Designing a minibinder for the molybdopterin synthase sulfur carrier subunit

The target is the molybdopterin synthase sulfur carrier subunit from Phycisphaerae: MSRCMHITVLCFAELAEAIQTSRFELELPDDADVEAAMNILCTRYSPIRSRRDALAIAVNECFADSSHPLHHGDTMALVGPVSGG

The starting binder, our first baseline, is: PDELKELKEEYKGGGKMPKMTLEQTKSTFFNISDSFLNKGEAEDFTAKELKIALRALSFMFVRIMFEDPDNEEAIETYEDVSKFLTDEIEAQ

Folding the sequences together gives this model.
């Protein structure tokens, strides 16, 4: 029996525009952490890859670093800077 | 205060310094929070989703303070942000 989990990814501002969606589901191995999720996202989406070092990441209204564990049904937000100033 | 302590504990695992400046982080945070307060939602996002984004940005302030502990503006900004999150965003 396959053990996979799904999370919801939220993208904001210029990142959402570049990907053409603000929300999507990501399938992960059941032992994945934020680093594993970001590696997959960076492979699939060049806008995420180019912004990886500038993105703030949260999981379920909690701050997250690359080692933060992920569980089925989690929401992971990728927030980058707004343009202009 | 418990959130700041928790963030500092997680940040000790330390990665690359984020590229967002204090000014960029402030501008993004208050832009999103203003949308949240005025409508409860932004165009494509619910109040819950906006709270998630605001917490991600609060993490960036902690990283800035940890990287530059003498940055009084960053410290004061995070204190204002933390109080704002508690009083205005999480109370809803």
């Amino acid at each position: 029996m396959s053990r996979c989990m799904h999370i919801t990814v939220l993208c904001f501002a210029e990142l959402a525009e570049a990907i053409q969606t603000s929300r999507f589901e990501l399938e992960l191995p059941d032992d994945a952490d934020v680093e594993a999720a970001m590696n997959i996202l960076c492979t699939r989406y060049s806008p995420i890859r180019s912004r990886r070092d500038a993105l703030a990441i949260a999981v379920n209204e909690c701050f997250a670093d690359s080692s933060h564990p992920l569980h089925h049904g989690d929401t992971m937000a990728l927030v980058g800077p707004v343009s202009g100033g | 205060p418990d959130e700041l302590k928790e963030l500092k504990e997680e940040y000790k695992g330390g990665g690359k310094m984020p590229k967002m400046t204090l000014e960029q982080t402030k501008s993004t945070f208050f832009n999103i929070s203003d949308s949240f307060l005025n409508k409860g939602e932004a165009e494509d996002f619910t109040a819950k989703e906006l709270k998630i984004a605001l917490r991600a940005l609060s993490f960036m302030f902690v990283r800035i303070m940890f990287e530059d502990p003498d940055n009084e503006e960053a410290i004061e900004t995070y204190e204002d942000v933390s109080k704002f999150l508690t009083d205005e965003i999480e109370a809803q």

All structures and changes in binding here are computed by a model, not measured.

Binder E49, in helix 3, lies against target L10 and forms a salt bridge with target R23. Compared with the baseline, does E49V have improved predicted binding? No, it declines, and the mutant has no reliable docked position. Valine is short and uncharged, so the likely cost is the lost pairing with R23.

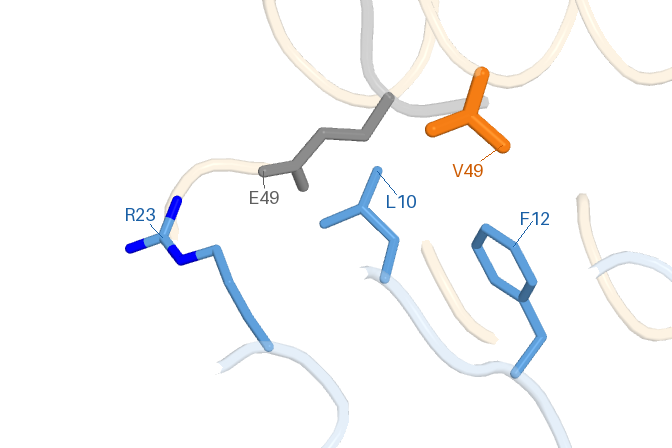
E49V beside target L10, F12 and R23, with the old side chain gray, the new one orange and target residues blue. These views use one predicted model apiece and draw its polar contacts as dashes; a bond that most other predictions lack is treated as absent in the text.

Binder A56, also in helix 3, only grazes target A56, A58 and V79. Does A56D tend to improve or spoil modelled binding? It tends to spoil it, leaving the binder's placement uncertain. Those target side chains are nonpolar, and a carboxylate among them would probably shed water without finding a partner.

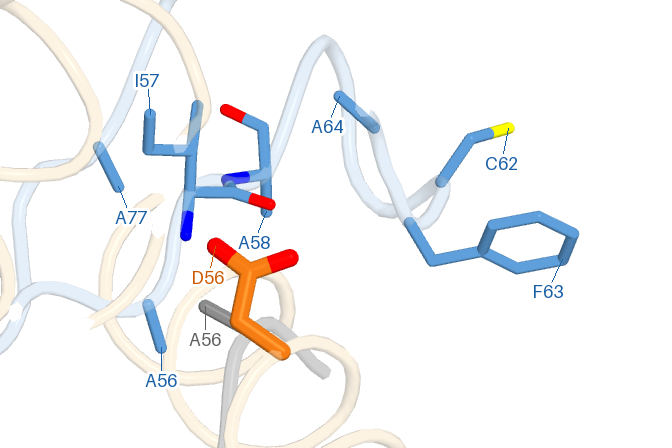
A56D laid onto the baseline pose, near target A56, A58, F63 and A77.

Binder I52, in helix 3, rests on target A58, E61 and T75. Is the I52W mutant predicted to bind more tightly than the baseline? No, binding is weaker, and no dependable complex emerges. The large, rigid indole may not fit the space that isoleucine occupies.

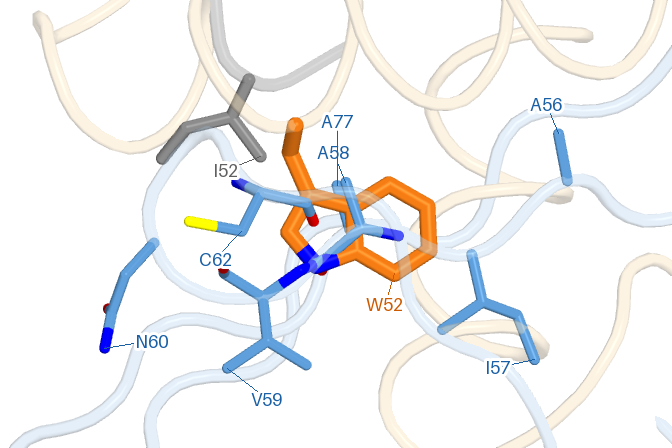
I52W laid onto the baseline pose, near target A58, V59, N60 and A77.

Binder E10, in helix 1, has no lasting contact with the target. Does E10R improve computed binding? No, it is on a par, and the baseline stays. The arginine finds no lasting contact either, although binder F59 picks up target C62. A charge reversal away from the interface seems to matter little.

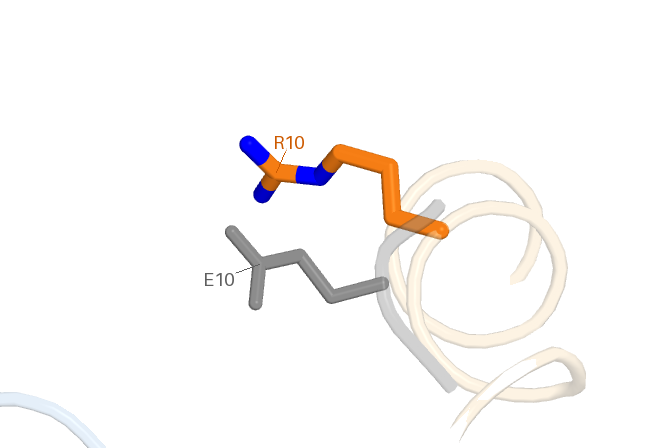
E10R, with the old binder laid onto the new pose and no target residue close enough to draw.

Binder E6 in helix 1 is clear of the target, E49 pairs with target R23, and K51 in helix 3 leans on target E61. Does E6L/E49R/K51E help or harm predicted binding? It harms it, and the model cannot place the mutant with confidence. The two reversals would set like charges together at R23 and E61. Repulsion is plausible, though no single replacement can be blamed.

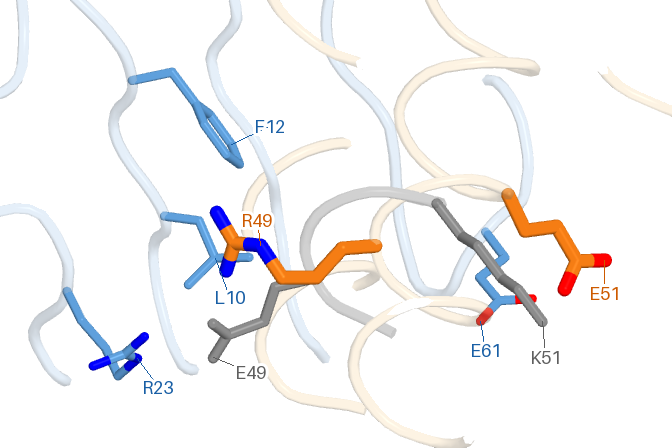
E49R and K51E laid onto the baseline pose, with target L10, F12, R23 and E61.

Return to binder A56 and its light touch on target A56, A58 and V79. Does A56N bind more tightly in the model? No, it binds more weakly, again without a trustworthy pose. Since neutral asparagine loses as aspartate does, the trouble is probably polarity or shape, beyond charge alone.

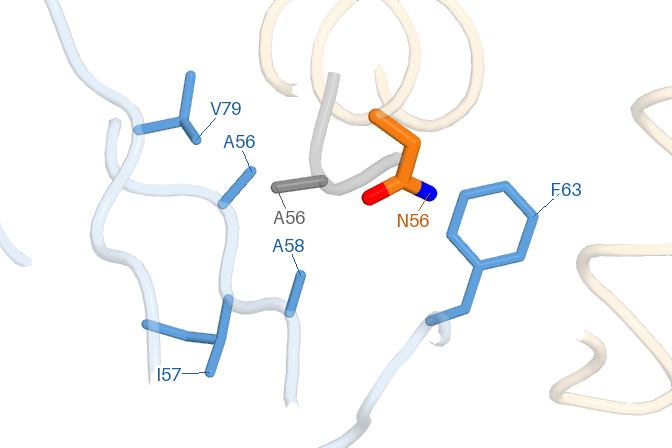
A56N among target A56, I57, A58, F63 and V79.

Binder P18, in a loop, brushes target D53, while E49 meets target L10 and R23 and binder A56 sits by the nonpolar patch. Is predicted binding improved by P18R/E49Y/A56F? No, it declines, and the docking is uncertain. The salt bridge is given up and two bulky rings are added, either of which could be responsible, as could the change in the loop.

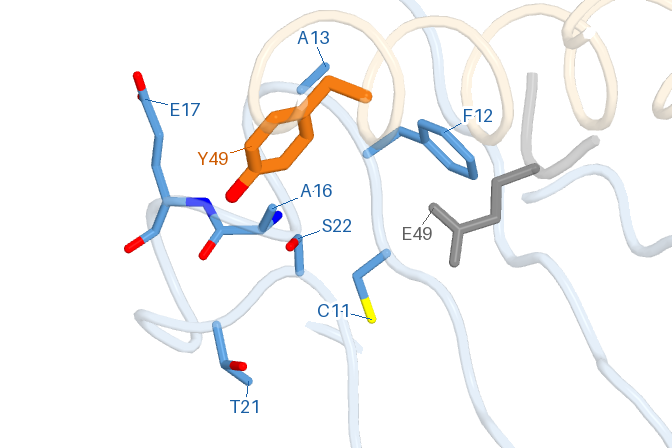
E49Y laid onto the baseline pose, near target F12, A13, E17 and S22.

In helix 3, binder K48 just reaches target E61, L50 just reaches target F12, and L57 sits on target V79. Does K48L/L50F/L57F tend to improve or spoil computed binding? It tends to spoil it, with no convincing bound arrangement. The larger rings may crowd the interface or the binder's own core, but their effects cannot be separated from the loss of lysine.

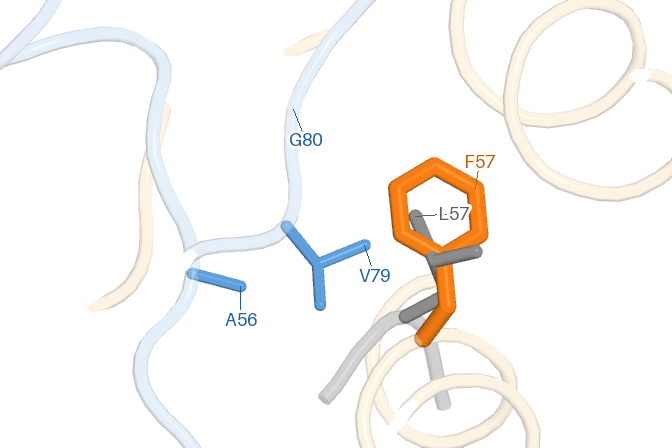
L57F beside target A56, V79 and G80.

Binder R55, in helix 3, lies against target E61. Is R55K predicted to bind more tightly than the baseline? Yes, by a large margin, and it becomes the new baseline. Lysine still meets E61, but the pose shifts. Binder P18 gains target F63, S35 gains target A13 and F36 gains target F12, while binder M20 leaves target P81 and L57 leaves target V79. The slimmer side chain keeps the positive charge and perhaps lets the binder settle better around F12, though the local contact alone does not explain so large a gain.

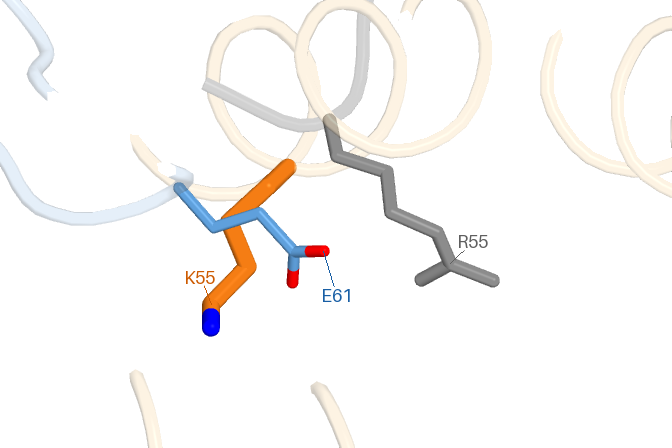
R55K and target E61, with the old binder laid onto the new pose.

In this baseline, binder loop residue E41 lies on target F12 and hydrogen bonds to the backbone of target A13. Does E41W have improved modelled binding? No, it declines. Tryptophan lies on target A16, E17 and S22 instead, and binder D44 loses its hydrogen bond and packing with S22. The added surface apparently cannot repay the loop's lost anchors.

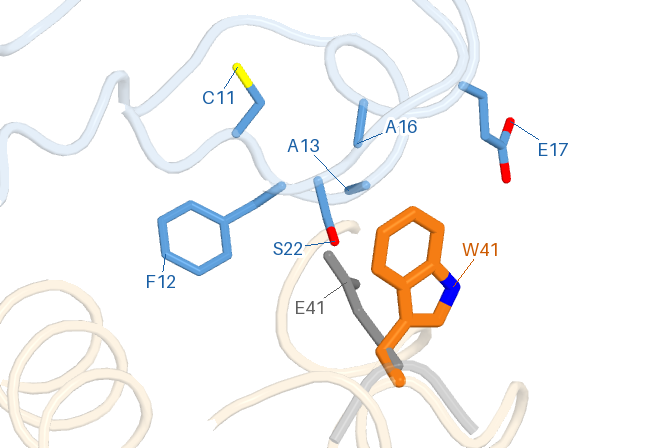
E41W near target F12, A13, A16, E17 and S22.

Among the binder's loop residues, P18 touches target A56 and F63, E41 holds target F12 and A13, and F45 covers target L10, F12 and S22. Does P18L/E41V/F45I improve or spoil predicted binding? It spoils it badly. The pose shifts, taking L18 to target A54 and V41 to target A16 and E17, while I45 keeps the same neighbors. Binder M20 and L57 regain their earlier partners, but Q24, T28 and S35 lose their packing on target P81, G80 and A13. Losing the E41 hydrogen bond may contribute, although all three replacements are suspects.

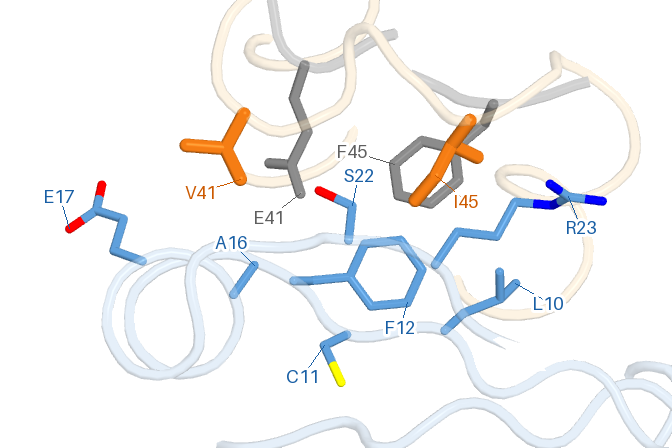
F45I and E41V near target L10, F12, A16, E17 and S22.

Binder F45 covers target L10, F12 and S22, K48 skims target G73 and T75, and F59 in helix 3 rests on target F63. Does F45Y/K48E/F59Y bind more tightly in the prediction? No, it is far weaker. Y45 hydrogen bonds to the backbone of target C11 but leaves L10, E48 grazes target E61, and Y59 adds target C62. Binder M17 and P18 gain contacts, yet S35 and F36 lose target A13 and F12, and the E41 hydrogen bond goes. Disturbing that region probably outweighs the gains, whichever replacement causes it.

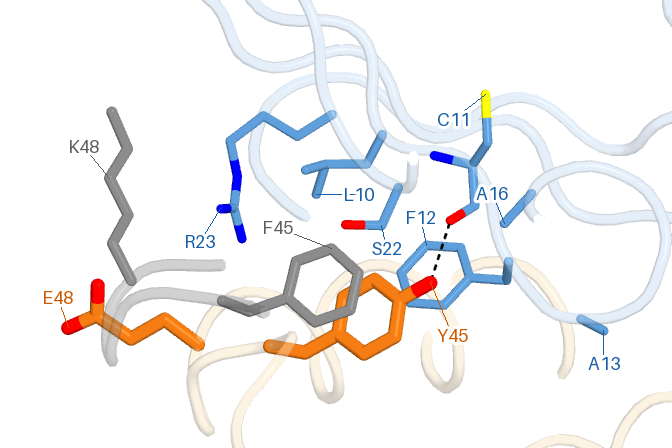
F45Y and K48E, with target L10, C11, F12, A13 and R23.

Binder A56 now touches target F63, while M17 in a loop and E90 in helix 4 have no regular target contact. Does M17G/A56I/E90N improve computed binding? Yes, and all three replacements pass into the baseline. I56 packs against target A58 and V79, G17 and N90 stay clear of the target, and binder P18 loses target A56. Isoleucine filling a nonpolar patch is an appealing explanation, consistent with the aspartate and asparagine results, but it is not tested alone.

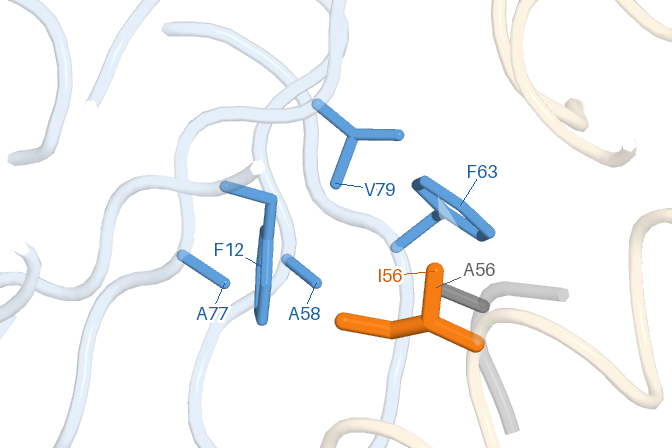
A56I among target F12, A58, F63, A77 and V79.

Binder S35 in helix 2 sits against target A13, F45 spans target L10, F12, S22 and R23, and I52 now meets target N60 and T75. Does S35Y/F45N/I52T help or harm modelled binding? It harms it greatly, and no reliable pose remains. Two hydrophobic contacts become smaller and more polar while a small residue becomes bulky, and any of these could unseat the binder.

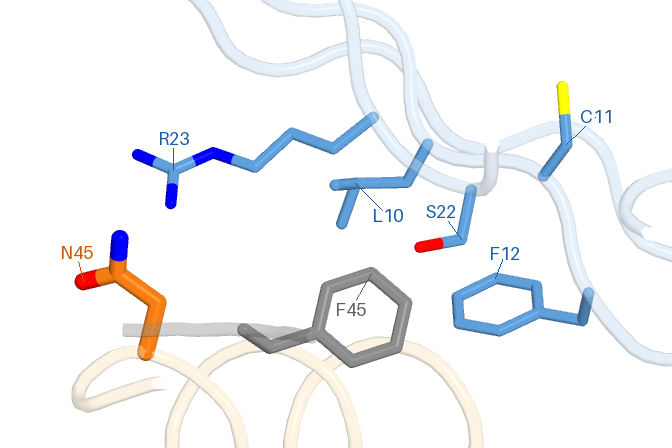
F45N beside target L10, C11, F12, S22 and R23.

Binder F59 rests on target F63. Is F59L expected to bind more tightly than the baseline? No, binding is essentially unchanged, so F59 stays. Leucine keeps the F63 contact, which suggests that nonpolar bulk is enough here without an aromatic ring.

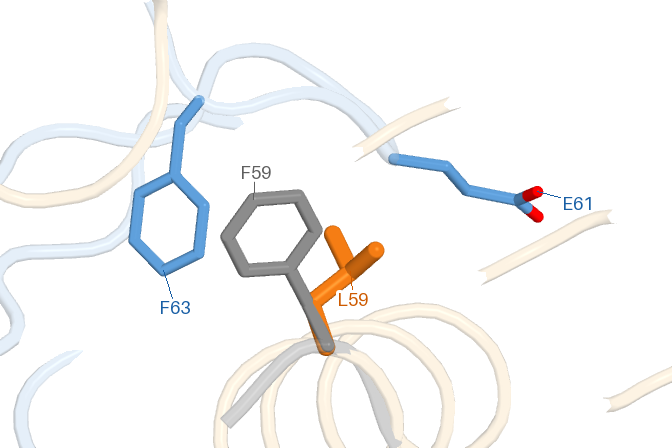
F59L beside target E61 and F63.

Binder I52 meets target N60 and T75. Does I52L have improved predicted binding? No, it declines. Leucine keeps T75 but trades N60 for target E61, and binder I56 gains target F12. The two isomers are equal in size, so this site probably cares about shape, favoring isoleucine's branch near the backbone.

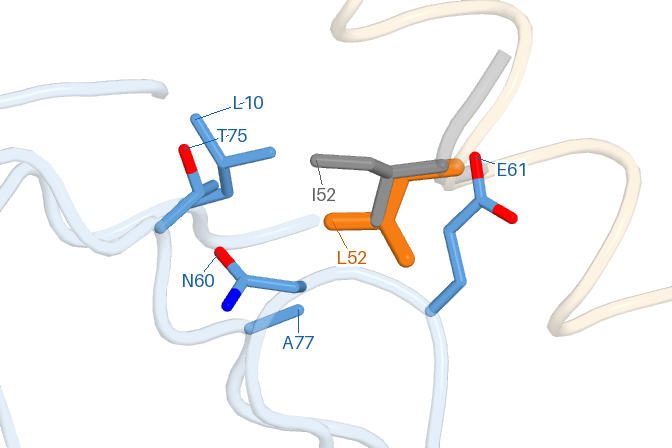
I52L near target N60, E61, T75 and A77.

Binder M20, in a loop, lightly touches target A54, A56, V79, G80 and P81. Does M20K tend to improve or spoil computed binding? It seems to do neither, and the baseline stands. Lysine grazes only A54 and A56, binder Q24 leaves target P81, and T28 loses its hydrogen bond to the backbone of target G80. This edge of the interface appears forgiving.

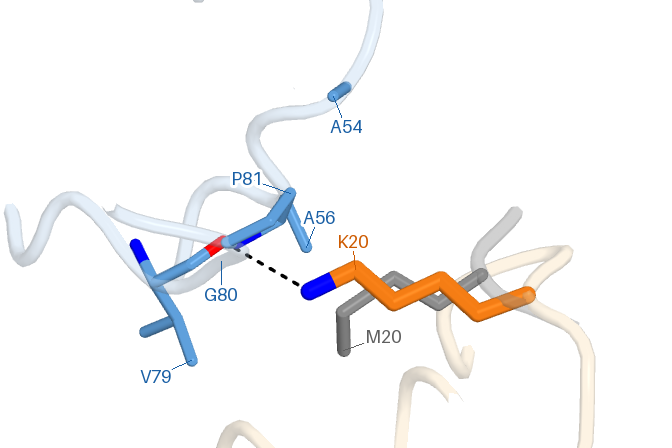
M20K near target A54, A56, V79, G80 and P81.

Binder P18 lies on target F63, loop residue D44 hydrogen bonds to target S22, and I52 meets target N60 and T75. Does P18L/D44Q/I52Y bind more tightly in the model? No, it binds more weakly. L18 keeps F63, and Q44 touches S22 without the hydrogen bond. Y52 hydrogen bonds to the backbone of target A58, N60, T75 and A77 and also packs on these and E61, while binder M20 gains target P81. These added contacts do not explain the decline, which may come from the lost S22 bond, a looser loop or the cost of fitting tyrosine.

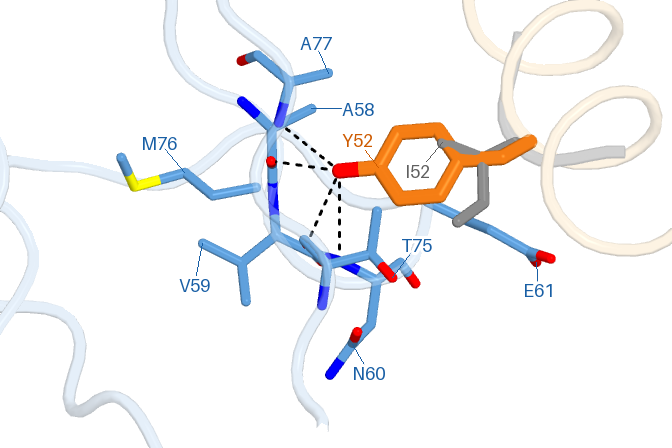
I52Y among target A58, N60, E61, T75 and A77.

The best design carries M17G/A56I/R55K/E90N, has a confidently modelled interface and is predicted to bind far better than the start: PDELKELKEEYKGGGKGPKMTLEQTKSTFFNISDSFLNKGEAEDFTAKELKIALKILSFMFVRIMFEDPDNEEAIETYEDVSKFLTDEINAQ

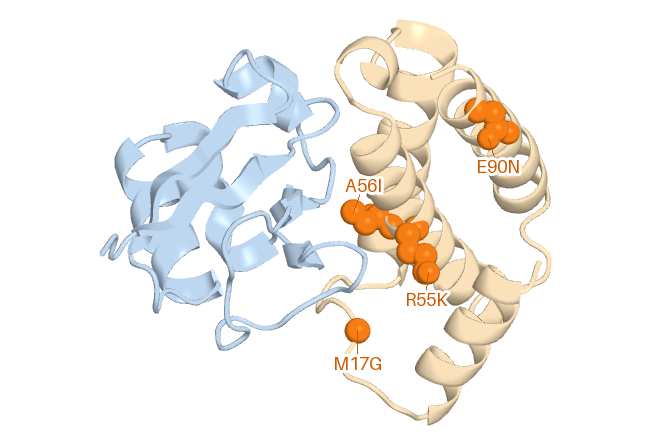
The final complex, with the target pale blue, the binder pale orange and the side chains changed from the start as orange spheres.

The predictions favor a binder that surrounds target F12 with nonpolar side chains, here I32, F36, F45 and A53. Beside them, binder S35 lies on target A13, and the acidic loop residues E41 and D44 hydrogen bond to the A13 backbone and to target S22. Every mutant that changes F45 is predicted to be far weaker, though each carries other replacements too.

Along binder helix 3, the model prefers glutamate at 49 for target R23, isoleucine at 52 for target N60 and T75, and lysine over arginine at 55, which forms a salt bridge with target E61 in the final design. Position 56 appears to suit a medium hydrophobic residue against target A58 and V79, supported by binder M60, and position 59 accepts phenylalanine or leucine against target F63. Binder helix 2 also contacts target G80 to V82, where some loss seems tolerable.

The predictions argue against aspartate or asparagine at binder position 56, tryptophan at 41 or 52, even leucine at 52, and giving up the charge pairing with target R23. They favor a close fit that preserves the contacts around target F12 and A13 over simply adding bulk or contacts.